Shaping a Minibinder Against a Knr4/Smi1-like Protein

How does a small helical protein grip a surface made largely of loops? This site, on a Knr4/Smi1-like domain-containing protein from Streptosporangiaceae, mixes prolines, tryptophans and aliphatic side chains with charged residues and exposed backbone. A binder has to cover the oily parts while leaving the polar groups a partner, either its own atoms or water.

Target sequence: MSPQYAWSERFPARHAETQSSAHQPVSPLGDLYPPATEAEVRELEERLDVELPPSYRQFLLVANGRGNADDCCLLRAKEVGWLRDVDPSIAKSWSEPKPVNSWSVPDELYFVYGLEQDSIRYRGEYVPDTLLIGYWDDGVALLNPCVRTAEGEWEAWYLAPWLPGAHRYRSFWDLAMDELRMQYSR

Starting binder, 70 residues: FHIKAETAEELLDEAYEVLETGEISDEDLEAWIEAMIEKAKIIYKDLSPKKYQKGVKEVVEILNLIALSQ

Predicted structure:
């Protein structure tokens, strides 16, 4: 049984605001779109030839992305795709050789998450095969199917021109819960 | 390696000097780059998180240019 994530509890104010008039102020986190249907999620999985990680799959069934507000959006299921296909210039830029960033990173340094991770070094060879799910500030939010947990979660990345490398998370849930993505915007 | 820079300006000047002259051996390059990164983290440690990352990024960009020139 896949893990259950409490997305509705995380975003309760959005449900109240969507019942309100169009006079509501623009939220700093943007507006959540209506849920994707199970059929829309299955169509995405068929197009990509994967089973989506549980945290992201469950998010789509609560909200089919998020509208852009203050340089932060999550793509709708029909817009989501592999980075090399959806934004090939970004895929090329971050997968090109950068000796300092792409020096072999041993697993014991790579698999350190949270505040103690080394953001300089990342494995650029993964970049084109990541799933582009959104744009954050002037960066991108990505899911990496090459690094998975036993529960089926994919490593999540925030990749931005102002970072020396990338910030990595164990899952989309952890990326979404991370206050650090918002502190860099502040 | 001992990196004598104590400020951001001095650190960038040191990196640009090496980029311009190419005066570092292939055998020393990786260790010197690690020392420069470590020093950058120390110099920028009290900046806001975003300014810290931008500062470190600037140093890393120059170090990448140096490494690619070898």
């Amino acid at each position: 049984m896949s893990p259950q994530y409490a997305w509705s509890e995380r975003f309760p104010a959005r449900h109240a605001e969507t019942q309100s008039s169009a006079h509501q102020p623009v939220s700093p986190l943007g507006d959540l779109y209506p849920p994707a249907t199970e059929a829309e999620v299955r169509e995405l999985e068929e197009r990509l030839d994967v089973e989506l990680p549980p945290s992201y799959r469950q998010f789509l069934l609560v909200a089919n992305g998020r509208g852009n507000a203050d340089d932060c959006c999550l793509l709708r299921a029909k817009e989501v795709g592999w980075l090399r296909d959806v934004d090939p210039s970004i895929a090329k830029s971050w997968s090109e050789p950068k000796p300092v960033n792409s020096w072999s990173v041993p697993d014991e340094l790579y698999f350190v998450y949270g505040l103690e991770q080394d953001s300089i070094r990342y494995r650029g060879e993964y970049v084109p095969d990541t799933l582009l799910i959104g744009y954050w500030d002037d960066g991108v939010a990505l899911l990496n199917p090459c690094v998975r947990t036993a529960e089926g979660e994919w490593e999540a990345w925030y990749l931005a021109p102002w970072l020396p490398g990338a910030h990595r998370y164990r899952s989309f849930w952890d990326l979404a819960m991370d206050e650090l993505r918002m502190q860099y915007s502040r | 390696f001992h990196i004598k820079a104590e400020t951001a300006e001095e650190l960038l000047d040191e990196a640009y000097e090496v980029l311009e002259t190419g005066e570092i051996s292939d055998e020393d390059l990786e260790a010197w780059i690690e020392a420069m990164i470590e020093k950058a983290k120390i110099i920028y440690k009290d900046l806001s998180p975003k300014k810290y990352q931008k500062g470190v990024k600037e140093v890393v960009e120059i170090l990448n240019l140096i490494a690619l020139s070898q």

All structures here, and every gain or loss in binding, come from computation and have not been checked by experiment. Each variant is built on the best design so far and compared with it.

Binder Q53, in the third helix, hydrogen-bonds to target S119 and lies against W162, L163 and P164. What happens when Q53M trades its amide for a thioether? Predicted binding is improved, and the change is carried forward. M53 gives up the hydrogen bond but still touches target S119, L163 and P164, so a long nonpolar chain probably suits this mostly oily spot. Elsewhere, binder E34 gains a salt bridge to target R121, while binder E30 and I33 part from target W103.

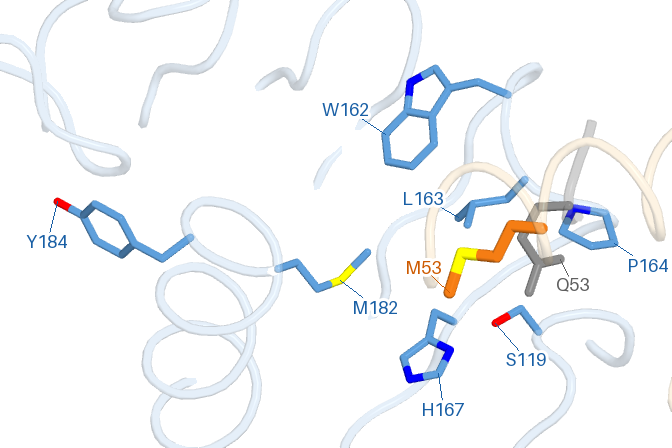
Q53M, with the old side chain in gray, the new one in orange and target residues, including S119, W162, L163 and P164, in blue. Each close-up shows one of several predicted models, with close polar atoms joined by dashes; the text goes by what most predictions agree on, which may be fewer bonds.

In the second helix, binder I33 now rests on target V100. Does I33L, which merely moves a methyl branch, matter? Predicted binding is greatly reduced. L33 keeps target V100, and both it and binder E30 reach target W103, so the contacts do not explain the loss.

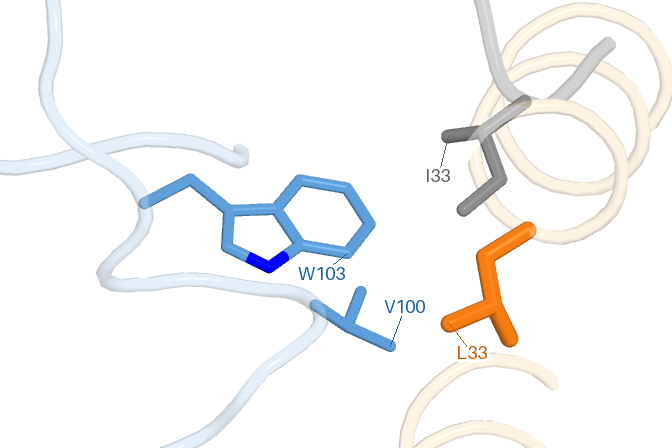
I33L beside target V100 and W103.

Binder N64 touches target K98 and V100, and hydrogen-bonds to the V100 backbone and to N101. How does an aromatic ring fare here, in N64F? It sharply reduces predicted binding, and the variant has no reliable modelled placement on the target. A phenyl ring can make neither hydrogen bond and is probably too bulky for the space.

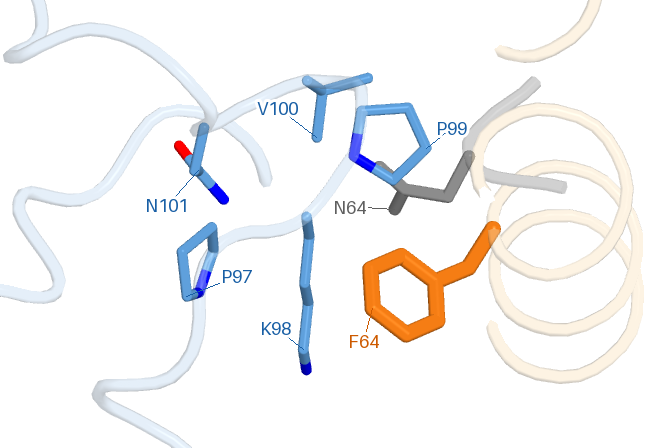
N64F with the target stretch from P97 to N101.

Binder V56 sits against target I120 and P164. What does the longer, flexible chain of V56M do? Predicted binding is reduced. M56 touches only P164, although binder L29, E30 and I33 all come to meet target W103. The cause may be methionine's shape or the cost of holding it still.

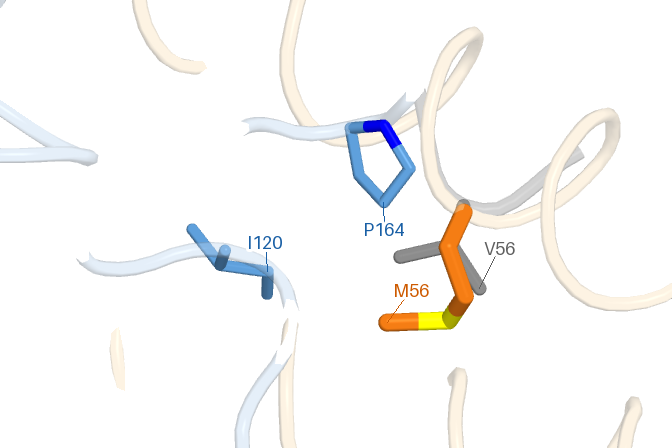
V56M near target I120 and P164.

And if the same valine, with the same neighbours, becomes leucine in V56L? This variant improves predicted binding and becomes the best design so far. L56 also touches only target P164; binder E30 and I33 regain target W103, and binder K57 stops packing against target P161. Since methionine and leucine both give up target I120, that contact cannot separate them. Leucine's branched, less flexible chain plausibly fills the space better.

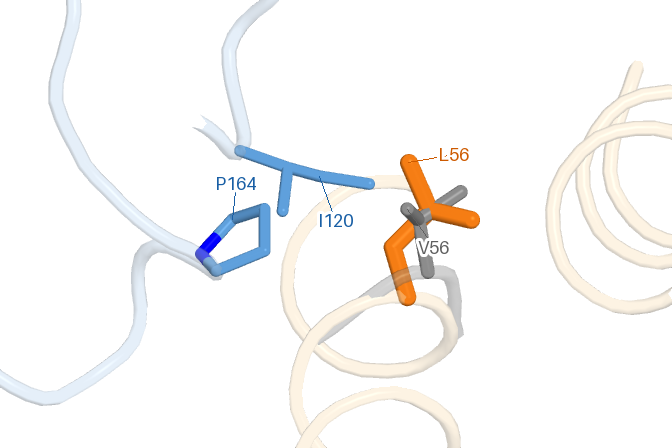
V56L near target I120 and P164.

Near the binder's end, L68 leans on target P99. What comes of putting a charge there with L68R? The result is reduced predicted binding. R68 still touches P99, and binder K57 and V60 add contacts with target P161 and V100, respectively. A proline ring offers a charge no partner, so leucine is probably the better cover for it.

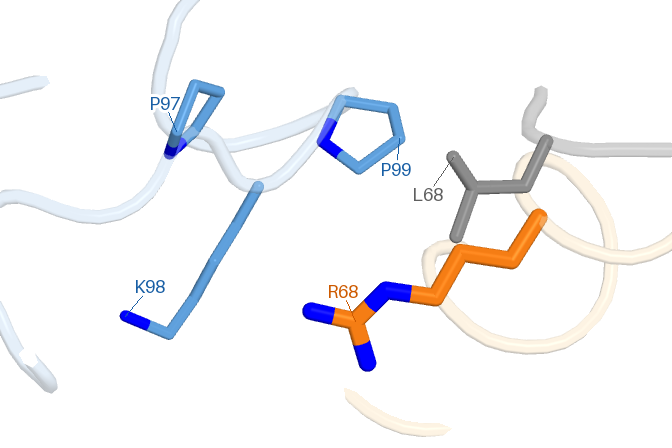
L68R alongside target P97, K98 and P99.

Binder M53 now spans target S119, W162, L163 and P164. How does a shorter nonpolar residue, M53V, compare? Predicted binding is reduced by a wide margin. V53 reaches only W162, the binder shifts on the target, and among other losses binder K57 gives up its hydrogen bond to the target P161 backbone. This position appears to need length as well as oiliness.

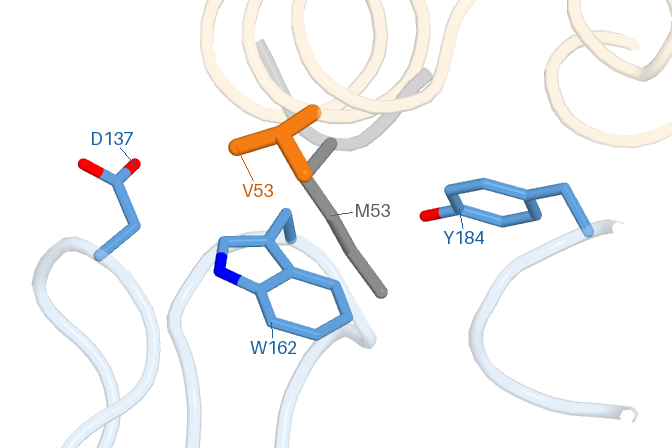
M53V with target D137, W162 and Y184, the earlier binder superimposed on the variant's pose.

Binder E61, in the third helix, makes no lasting contact with the target. What should we expect of E61P? Predicted binding is strongly reduced, and no dependable bound arrangement emerges. Proline lacks the backbone NH that a helix uses for hydrogen bonding, so it likely distorts the helix that carries most of the interface.

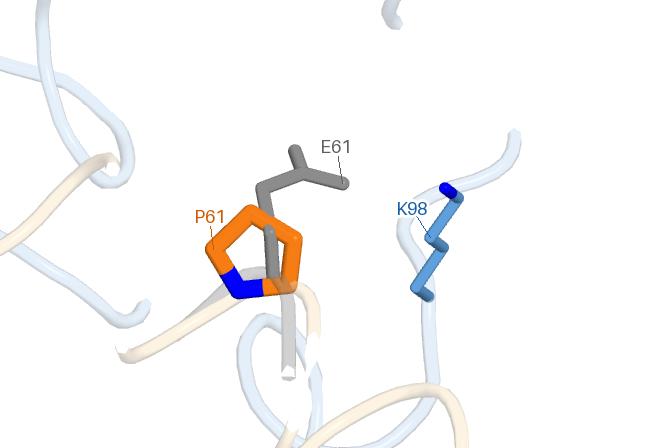
E61P near target K98, the variant superimposed on the earlier design's pose.

With L56 in place, binder I33 touches both target V100 and W103. How does I33L do in this setting? Again predicted binding is reduced, though less severely. L33 keeps only V100, and binder E30 also leaves target W103. Gains elsewhere, including a salt bridge from binder K41 to target D118, do not compensate. Leucine loses whether or not it reaches W103, which suggests that its shape is the trouble.

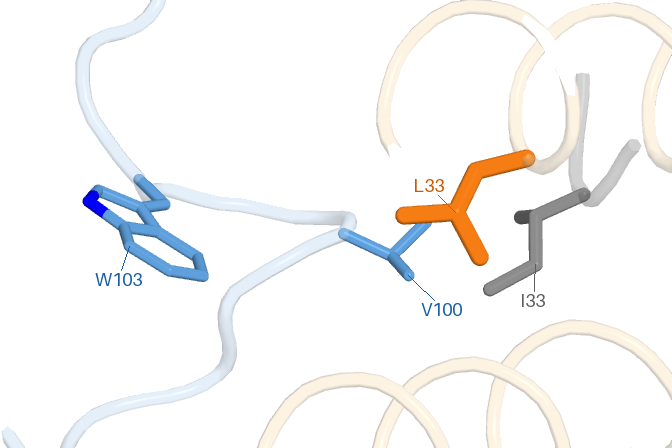
I33L in the binder carrying L56, with target V100 and W103.

Binder K57 lies along target W162, L163 and P164 and hydrogen-bonds to the backbone of P161. What if K57I makes it purely nonpolar? That reduces predicted binding. I57 keeps the packing but not the hydrogen bond, and binder K50 and M53 both lose touch with target W162. Lysine seems to do two jobs, covering the loop with its carbon chain and bonding through its tip.

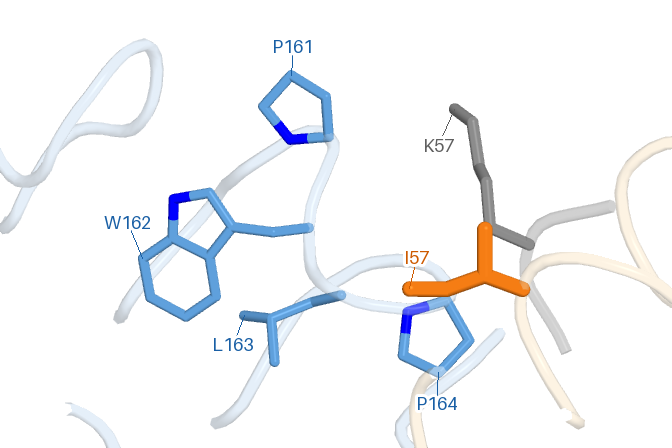
K57I against the target loop from P161 to P164.

Binder L63 only grazes target V100. What follows from swapping it for its isomer, in L63I? A large reduction in predicted binding follows. I63 does settle against V100, but binder N64 stops packing against target K98 and V100, and binder K50 leaves target W162. A branch close to the backbone may disturb how this helix sits.

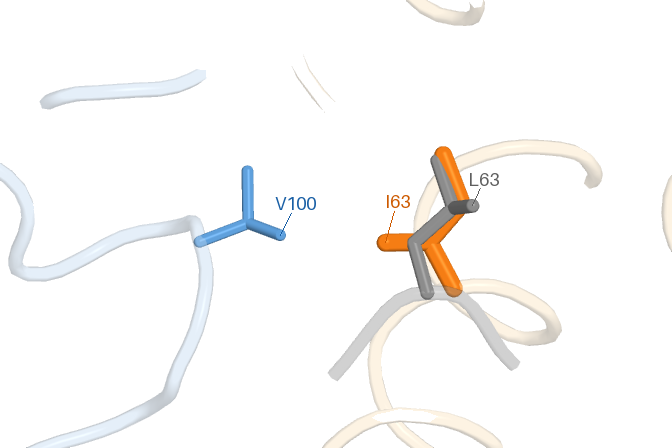
L63I next to target V100.

Binder E30 rests against target W103. How does E30F, offering one aromatic ring to another, turn out? Predicted binding is much reduced. F30 touches W103, while binder I33 no longer does. The ring may crowd its neighbour away, or the binder may miss the charge; the contacts do not settle which.

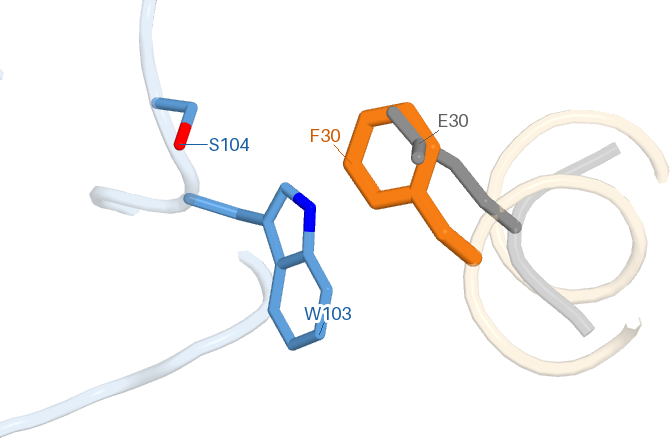
E30F with target W103 and S104.

Back at binder L63, with its glancing contact on target V100, what does the smaller side chain of L63V bring? It reduces predicted binding heavily, leaving the binder's position on the target uncertain. Valine and isoleucine both branch at the beta carbon and favor helices less than leucine does, so L63 may matter chiefly to the binder's own structure.

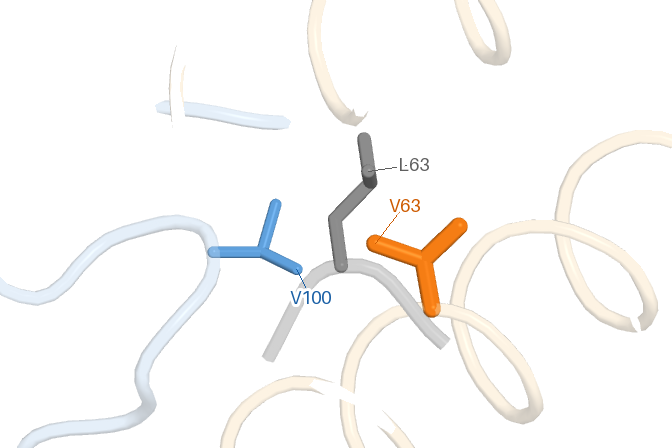
L63V next to target V100.

Binder I33 still lies on target V100 and W103. What is the effect of trimming one carbon with I33V? Predicted binding is improved, and the change is kept. V33 touches the same residues, so the contacts give no explanation. Perhaps this spot prefers a compact, beta-branched side chain, which would also fit both leucine results.

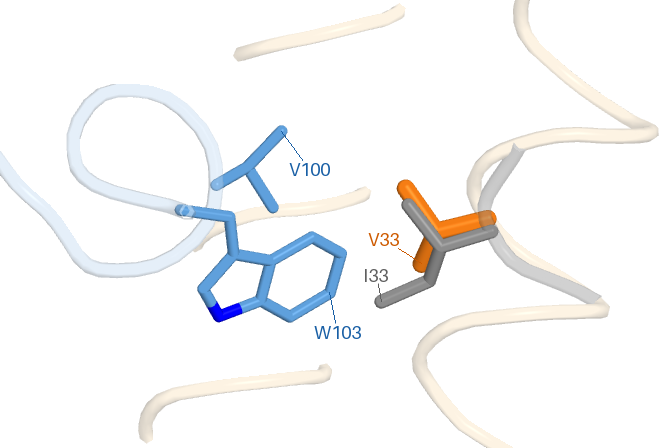
I33V beside target V100 and W103.

Binder V60 meets target I120 in the middle of the interface. What happens with the much broader surface of V60W? Predicted binding is greatly reduced, with no convincing modelled complex. The indole probably needs more room than there is between helix and target.

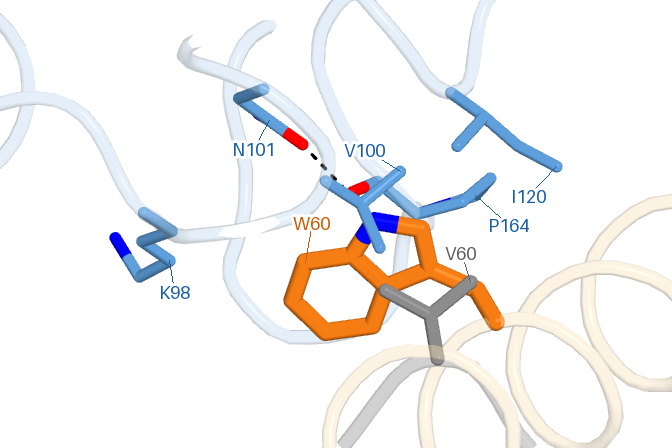
V60W among target K98, V100, N101, I120 and P164.

What about V60R, which replaces that same valine on target I120 with a long, flexible, charged chain? Here too, predicted binding is steeply reduced. R60 touches target I120 and P164 and hydrogen-bonds to the P164 backbone, while binder K41 and Y52 find new backbone partners. However, binder K50 and M53 lose target W162, and M53 also loses target S119. As with tryptophan, bulk seems to upset the surrounding fit.

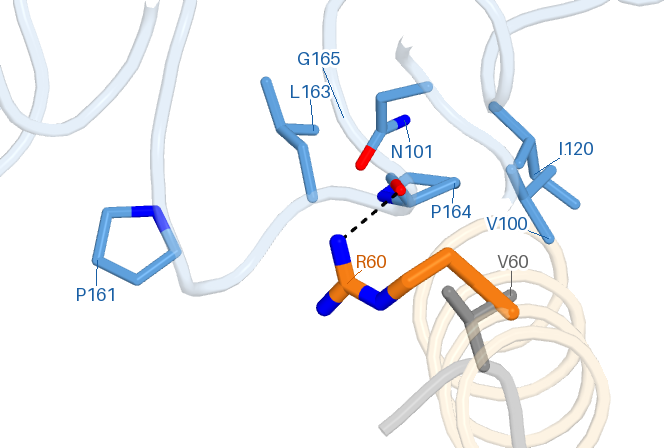
V60R among target residues including V100, I120 and P164.

Binder I42, in the second helix, has no stable contact with the target. Does making it acidic with I42E register? Predicted binding is essentially unchanged, and the change is not kept. E42 also stays clear of the target, which probably explains the tolerance.

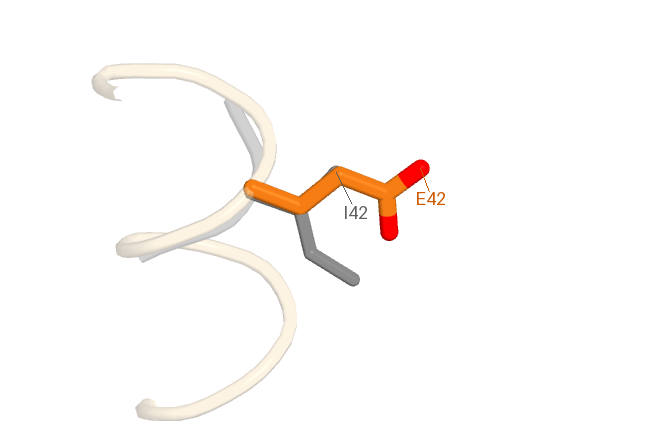
I42E, with no target residue near enough to be drawn.

The best design overall combines Q53M, V56L and I33V, and its predicted binding is greatly improved over the start.

Final sequence: FHIKAETAEELLDEAYEVLETGEISDEDLEAWVEAMIEKAKIIYKDLSPKKYMKGLKEVVEILNLIALSQ

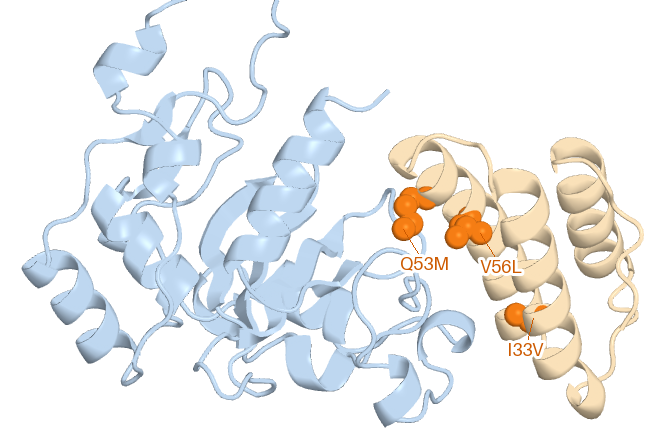
The final complex, with the target in pale blue, the binder in pale orange and the side chains that differ from the start as orange spheres.

So what does this target want? The predictions favor a binder whose third helix carries most of the interface. Against the target loop from P161 to P164, they favor a long nonpolar methionine at binder position 53, leucine at 56, and a lysine at 57 that can bond to the backbone, with binder K50 and K54 resting on target W162. Further along, they favor a small valine at binder 60 against target I120, a hydrogen-bonding asparagine at binder 64 for target V100 and N101, and leucine at binder 68 over target P99. From the second helix, a compact V33 meets target V100 and W103, binder L29 and E30 also touch W103, binder I37 covers target I120, and binder E34 pairs with target R121.

In the binder, the predictions argue against bulk at 60, phenylalanine at 30 or 64, a short chain at 53, methionine at 56, isoleucine at 57, leucine at 33 and arginine at 68. They also disfavor proline at 61 and beta branching at 63, even though the original residues there have little or no contact with the target. Throughout, added contacts alone are a poor guide to predicted binding, which seems to depend more on the length and branching of each side chain.